Designing a minibinder for an Alteromonas DUF2855 protein

The binder covers a surface of helices, strands and loops on a DUF2855 domain-containing protein from Alteromonas. Aromatic and aliphatic side chains make up much of this surface, with polar and charged ones scattered among them. The structures discussed here are models, so every effect on binding is a prediction, not a measurement.

Target sequence: MKQFQVNKKELSKYRVVQSEDLPLTQAGVAFEVERFAFTANNLTYFMMGDKLGYWQFFPPINSHSTKNNNEENWGVIPVWGIGKVTASSVEGVDIGSRYFGYFPPATHLHMDSVTFAQNNLIDTSAHRRPLPQGYNLYRPLECSGDQTQSHRENLQMLLWPLYITSYCLWDVIDQCNMPKPKQVIVLSASSKTSLGLAYALRKDDYHVVGVTSGKSQKFVEGLDVYHQVVCYNNLDDIASKASIVVDMSGNNKIKLRLKNRLGDDLMRYVQVGLTHWQDVSTVDGVENTKDASGVSDEFFFAPAHIQTRMAELGASVFHAKSGAFVKEAMLWTASWLSVKNQRSIDSLASDFESICNGLVPASEGLVYSPE

Starting binder, a three-helix minibinder of 72 residues: SEEKKEMKRQIKLAKKQLEKAAEYLDPEKAKKFLEVADKFLKVMEEMVEKGEDPDMIAQVANPMVILFMQPN

Backbone model:
Amino acid sequence: MKQFQVNKKELSKYRVVQSEDLPLTQAGVAFEVERFAFTANNLTYFMMGDKLGYWQFFPPINSHSTKNNNEENWGVIPVWGIGKVTASSVEGVDIGSRYFGYFPPATHLHMDSVTFAQNNLIDTSAHRRPLPQGYNLYRPLECSGDQTQSHRENLQMLLWPLYITSYCLWDVIDQCNMPKPKQVIVLSASSKTSLGLAYALRKDDYHVVGVTSGKSQKFVEGLDVYHQVVCYNNLDDIASKASIVVDMSGNNKIKLRLKNRLGDDLMRYVQVGLTHWQDVSTVDGVENTKDASGVSDEFFFAPAHIQTRMAELGASVFHAKSGAFVKEAMLWTASWLSVKNQRSIDSLASDFESICNGLVPASEGLVYSPE
Amino acid sequence: SEEKKEMKRQIKLAKKQLEKAAEYLDPEKAKKFLEVADKFLKVMEEMVEKGEDPDMIAQVANPMVILFMQPN
């Protein structure tokens, strides 16, 4: 068994620990970890490890040569992955069956206690009981199929939460009773969320303008998902016409420039997530008092939108609509995202500094096959 | 700092939206939903006080999206 671990206090300190495989007990389910993704998003679990209990999902293993190490200083960052059942004492959980869910960045996982119902597997091990139950759910996958199925599975591990946010942003725009804009301007245009939003808007015959850094311009243009791509230094190239802005950048300087440029042409300014006011001499608690356009910021927070829309539409309808979008967006993404696979646990240790420093190209996704 | 003030303001806005969303739930589910949401928002506030990278703070929304899309 190999497991990737980080120092809980210093992300720059990480290691791969090797140990003998644990024998199956009379209870529970054992997995070989078939594959997992690791992205910059997983680093948020490091930041939340103590406060939200993310260190408790997968206790760190010990090696033969590390018996004097302080194991309390080491933790396992959870990943989204696929496991194959190698042993089971649980009725309905068959050897060879495959599940998508939370895994350690490791070769193996053993669950001491499992509830199985309606083809869903729930890890009920004592150390996971205090944790939010949504993370303890494992969903069945079809048996390993062709390359197309493997690629869809890889994209699901890399992208699915980001494309849910893209769907929600489209949903906010589409629900407006206002006249259709002449253009939708999307900031941080190379981000996966922005790309997914542009894909959704393009299918609904919106004119979509992407704004990105000079480094990303050629990549974003090559995807042909925006009608126009503009660098942040060239905002004057954006036509002055009826516009909605979707701001994922969090840059108050850019926000002010766009609001002043568009003026009365600005219909809505959708502020995504958390952002800062920068580059103004005074921070103003009223979002429209320094705004030449007269348009208040519309604050968007995806978790709240999801809950509200599930209540309005019913959870089944919301999941069906969002799931259909995510499936289509993943098929489109398959045409341009290079999945780097065939990577071991030791490869993760080699890649980790680059992942932490944001050096993985936007055109690439890293998938690991621990062996 | 002015950046810290703005981020704290946006965390308050997120809290208000989550509270509005909870009004669609029965009281027991609403309490559980808001307890989970409050833990995430407190982590965001602590990251702001520590001066963490704003992009990392914003990414805390992704774990919440994942959790709220799961059954239960």

Each design makes one or more replacements in the template, meaning the best binder so far, and is compared with it. At first, the template is the starting binder.

What happens when A61I puts a larger, branched side chain in the binder's third helix?

Prediction: The design outperforms the template in silico. Ala61 only grazes the target's Phe301 and Pro303, whereas Ile61 packs against both and also reaches Leu274. These target residues are all nonpolar, so the likely explanation is that isoleucine fills greasy space that alanine leaves empty. A61I becomes part of the template.

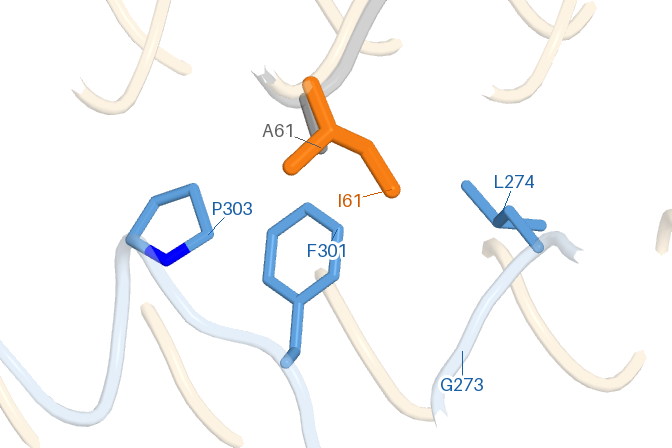
A61I beside the target's Leu274, Phe301 and Pro303, with the old side chain in gray, the new one in orange and target residues in blue. The close-ups each come from a single predicted structure, whose polar contacts are dashed; the description keeps to bonds found in a majority of the models.

Farther along that helix, how does F68L, an exchange of one hydrophobic residue for another, fare?

Prediction: It is predicted to weaken binding greatly. Phe68 rests on the target's Pro303, and Leu68 keeps that contact while adding Ile306. However, the whole binder shifts, and its Asn62 loses a hydrogen bond to the target's Asn41. The broad, flat ring may help seat the helix in a way leucine cannot. The template keeps Phe68.

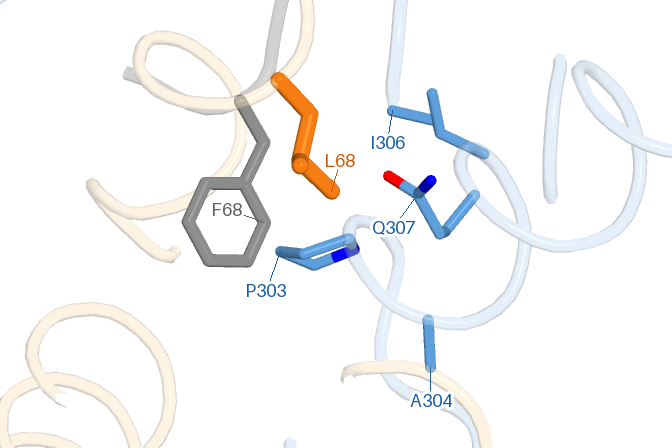
F68L with the target's Pro303, Ala304, Ile306 and Gln307.

Suppose the third helix takes I61N, a polar side chain of similar size. What follows?

Prediction: This design underperforms by a wide margin in silico. Asn61 gives up the isoleucine's packing on the target's Leu274, Phe301 and Pro303, lying instead against Phe300 and Ala302 and hydrogen bonding to the backbone of Ala302. That bond probably cannot repay the cost of burying an amide and losing the nonpolar fit. Taken with the alanine result, this suggests that the site wants both bulk and hydrophobicity. Ile61 stays.

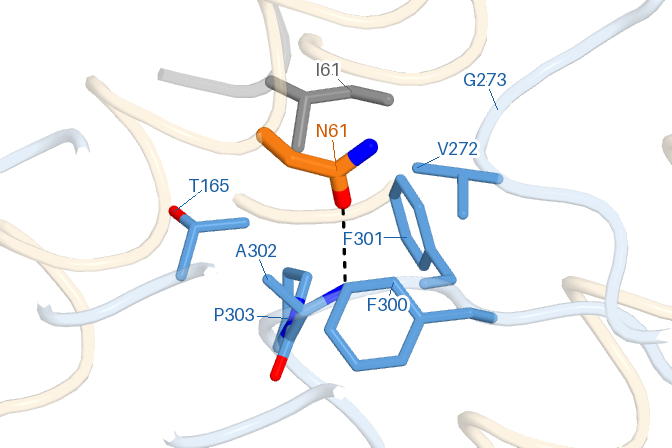
I61N among the target's Phe300, Phe301, Ala302 and Pro303.

What does L18G, which removes a side chain from the first helix, do?

Prediction: The replacement is predicted to weaken binding. Leu18 packs against the target's Phe301, Pro303 and Ala304, while glycine hardly reaches Phe301 and Ala304. The binder's Ile61 also loses its contact with Phe301. Lost nonpolar packing is a plausible cause, and glycine's tendency to loosen helices may add to it. Leu18 is retained.

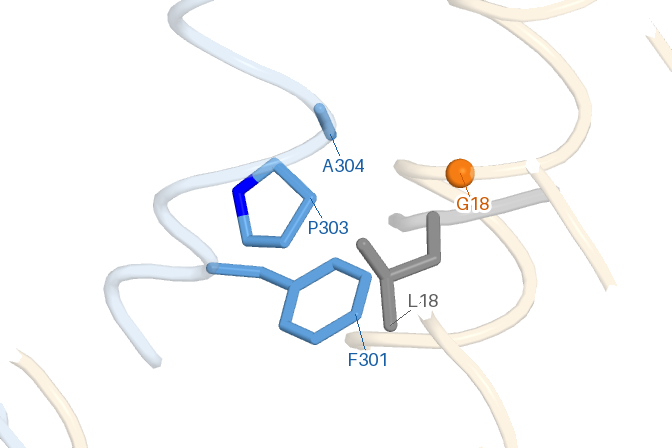
L18G near the target's Phe301, Pro303 and Ala304.

What if both prolines of the third helix go at once, through P63D and P71S?

Prediction: Together they are predicted to strengthen binding. Pro63 packs on the target's Tyr45 and Met48, with a backbone hydrogen bond to Tyr135. Asp63 keeps only Tyr45 as a partner, but now hydrogen bonds to it, as suits a carboxylate beside a tyrosine. Ser71 gives up the proline's contact with the target's Leu137 and just brushes Gly134. Next door, the binder's Asn72 gains packing on the target's Met310 and a backbone hydrogen bond to His319.

The new bonds may help, as may freeing the backbone from proline's constraints, but neither replacement can be credited alone. Both join A61I in the template.

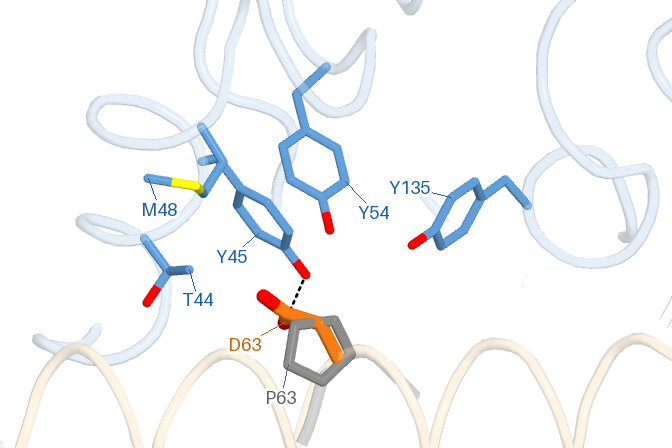
P63D with the target's Tyr45, Met48 and Tyr135.

In the second helix, what comes of the much larger side chain introduced by V43Y?

Prediction: The design performs about as well as the template in silico. The binder's Val43 already packs on the target's Met48, Lys51 and Leu52. Tyrosine keeps these and adds the target's Met47, including a hydrogen bond to its backbone, while the binder's Phe40 loses touch with the target's Leu52. The gains and the loss may simply cancel. Val43 remains.

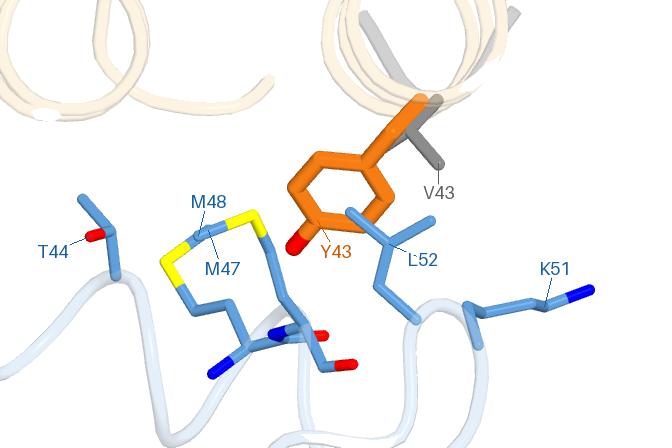
V43Y against the target's Met47, Met48, Lys51 and Leu52.

How does the binder respond to L18H in the first helix combined with F33L in the second?

Prediction: The pair is predicted to weaken binding sharply. His18 holds on to the target's Phe301 but loses the leucine's contacts with Pro303 and Ala304. Leu33 keeps the phenylalanine's contact with the target's Gln307 and adds Phe301 and Pro303. A more polar ring at position 18 may suit this nonpolar patch poorly, which would agree with the glycine result, but the change at 33 could also be responsible. Neither is kept.

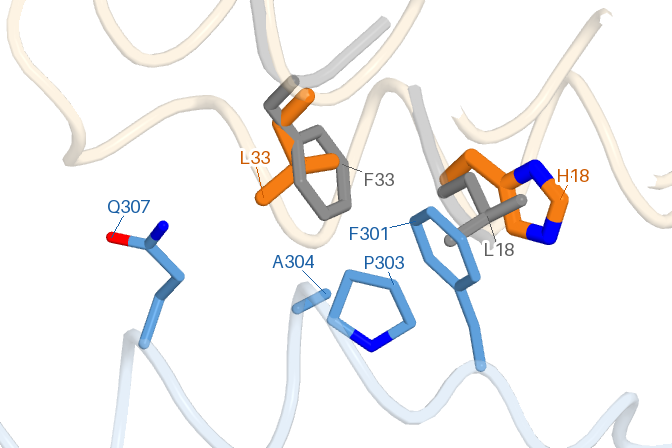
L18H and F33L near the target's Phe301, Pro303, Ala304 and Gln307, with the old binder laid onto the new pose.

What is the effect of A21I, which enlarges an alanine in the first helix?

Prediction: The design falls far below the template in silico. Ala21 sits against the target's Ala304 and Gln307. With isoleucine, the model cannot place the binder reliably, so there are no trustworthy new contacts to compare. One possibility is that the helices approach too closely here to admit a branched side chain. The same exchange that helps at position 61 does not transfer, and Ala21 stays.

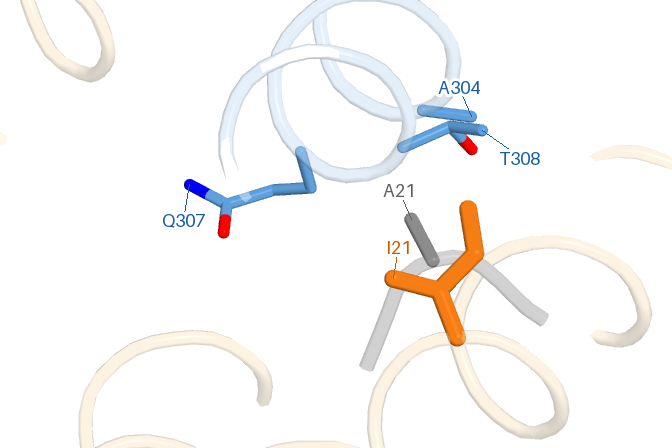
A21I with the target's Ala304, Gln307 and Thr308.

Near the end of the third helix, what does M69F do by trading a flexible chain for a ring?

Prediction: A large weakening of binding is predicted. Met69 nestles among the target's Trp160, Ile164, Ile306, Met310, Phe318 and His319, and its backbone hydrogen bonds to His319. Phe69 reaches Ser322 but loses Ile306, Met310 and the hydrogen bond. Methionine can probably bend to fit this pocket where a rigid ring cannot. The template keeps Met69.

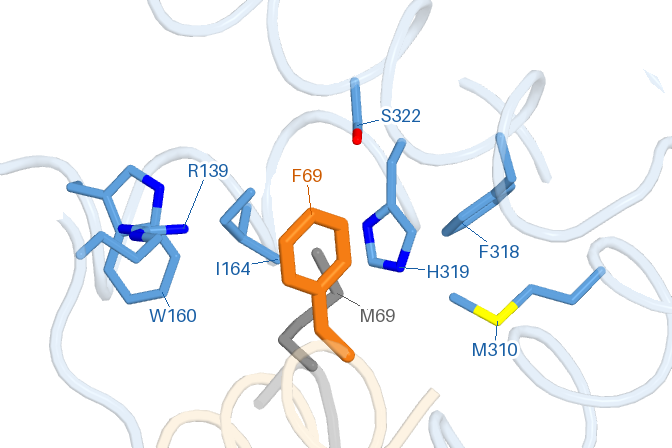
M69F among the target's Trp160, Ile164, Met310, Phe318, His319 and Ser322.

What about L25N, in the loop after the first helix?

Prediction: Binding is predicted to be essentially unchanged. Leu25 makes only glancing contact with the target's Gln307, and Asn25 is similarly distant from Gln307 and Ala311. A side chain so little engaged can presumably turn polar at small cost. The template is left as it is.

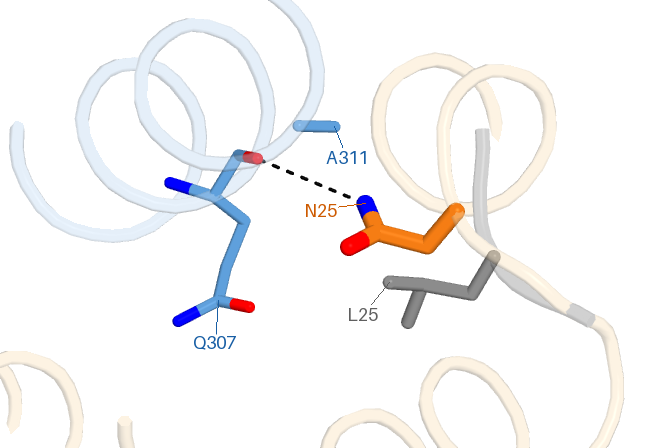
L25N near the target's Gln307 and Ala311.

What happens when M56K places a positive charge early in the third helix?

Prediction: In silico, the design is level with the template. The binder's Met56 packs on the target's Leu43, and Lys56 leans on the target's Met47 instead. Lysine's long hydrocarbon stem may supply similar packing while its charge stays in water. Met56 is retained.

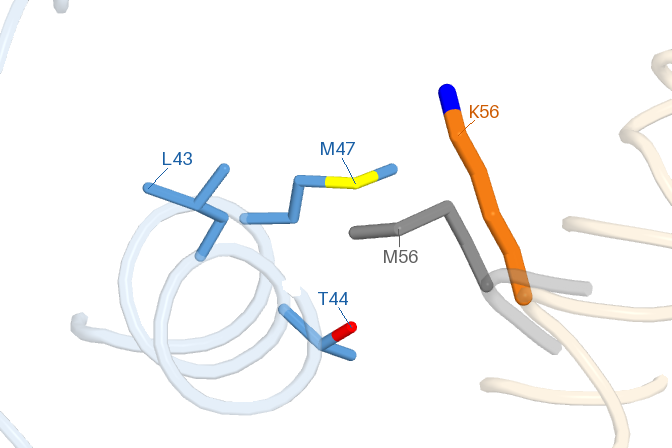
M56K with the target's Leu43, Thr44 and Met47.

How do Q59M and L67Y, both in the third helix, fare together?

Prediction: They neither outperform nor underperform appreciably in silico. Gln59 touches the target's Asn41 and Thr44, while Met59 touches its Ala40 and Asn41. Leu67 lies on the target's Pro132, Gly134 and Tyr135, and the larger Tyr67 keeps Pro132 but trades the others for the target's Leu52. This looks like packing redistributed without net gain, though opposing effects could be hidden. The binder's Asp63 also loses its hydrogen bond to the target's Tyr45, which hints that this bond is not indispensable. Neither replacement is carried forward.

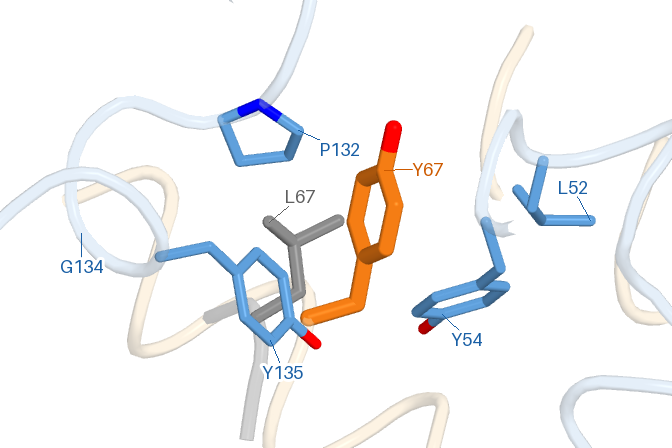
L67Y among the target's Leu52, Pro132, Gly134 and Tyr135.

And what does a lysine do in the first helix, with L13K?

Prediction: This design underperforms in silico. Leu13 packs on the target's Phe299, whereas Lys13 leaves that ring and hydrogen bonds to the backbone of Asp297. Elsewhere, the binder's Ile61 loses its packing on the target's Phe301 and Pro303. An exposed hydrogen bond, competing with water, is probably poor compensation for these nonpolar contacts. Leu13 stays.

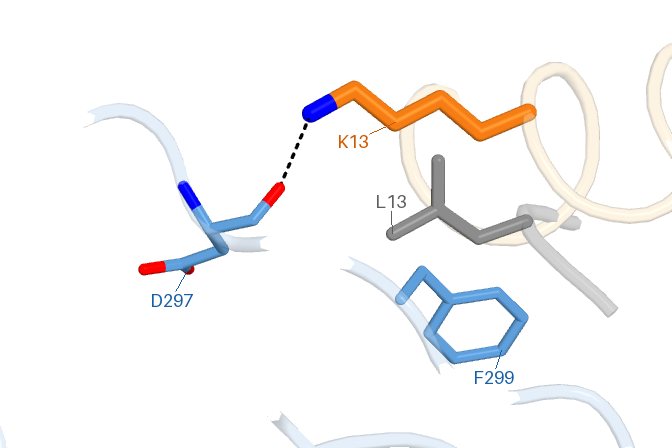
L13K beside the target's Asp297 and Phe299.

What results from pairing Y24R, at the end of the first helix, with S71L, at the end of the third?

Prediction: Little change in binding is expected. Tyr24 rests on the target's Thr308 and Ala311. Arg24 rests on Ala311 and Glu312, though no salt bridge appears despite the opposite charges. Leu71, like the serine, scarcely meets the target's Gly134. Both positions seem peripheral enough to tolerate these changes, at least in combination. The template does not change.

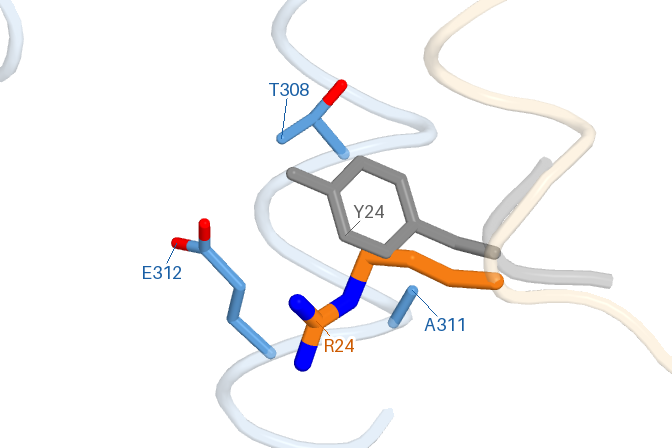
Y24R with the target's Thr308, Ala311 and Glu312.

What does Q70F do by exchanging an amide for an aromatic ring in the third helix?

Prediction: The design roughly matches the template in silico. Gln70 packs on the target's Trp80 and Gly134 and hydrogen bonds to Arg139. Phe70 cannot make that bond, but extends its packing to the target's Phe100, Leu137, Arg139 and Trp160. The broader contact may only offset the lost polar pairing. Gln70 is kept.

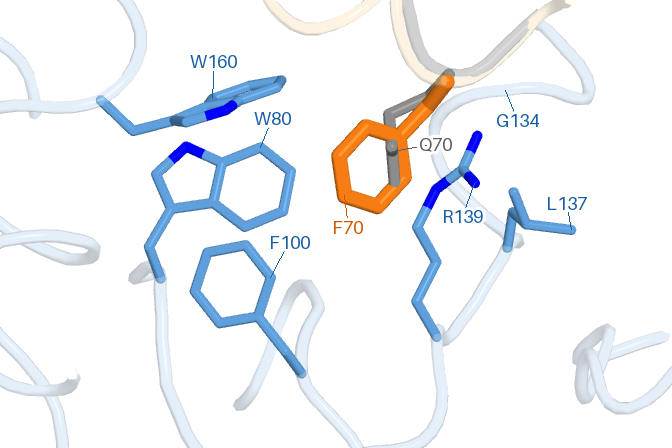
Q70F among the target's Trp80, Phe100, Gly134, Leu137, Arg139 and Trp160.

The best design overall carries A61I, P63D and P71S. It far outperforms the starting binder in silico, and its interface is modeled with confidence.

Final binder: SEEKKEMKRQIKLAKKQLEKAAEYLDPEKAKKFLEVADKFLKVMEEMVEKGEDPDMIAQVINDMVILFMQSN

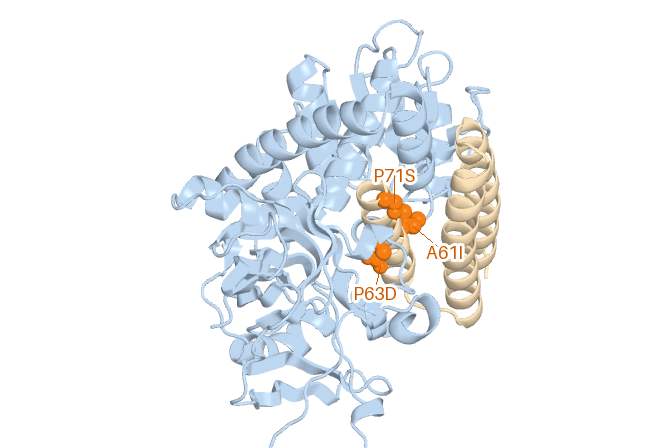
The final complex, with the target in pale blue, the binder in pale orange and the side chains that differ from the start as orange spheres.

So what does this target want from a binder? The predictions favor nonpolar coverage of the target's Leu274, Phe299, Phe301 and Pro303. On the binder, that means a branched hydrophobic residue at 61, leucines at 13 and 18, and a phenylalanine at 68. They also favor a small residue at 21, facing the target's Ala304 and Gln307, and a flexible methionine at 69, in the pocket lined by the target's Trp160, Ile164 and Phe318. Asp63 and Ser71 are preferred, as a pair, over the prolines.

Binder positions 25, 43, 56 and 70 accept the alternatives tried without predicted gain, as do the pairs 24 with 71 and 59 with 67. The models argue against polar or shortened side chains on the nonpolar patch, added bulk at 21 and a rigid ring at 69. They also caution against trading well-fitted hydrophobic packing for a new hydrogen bond.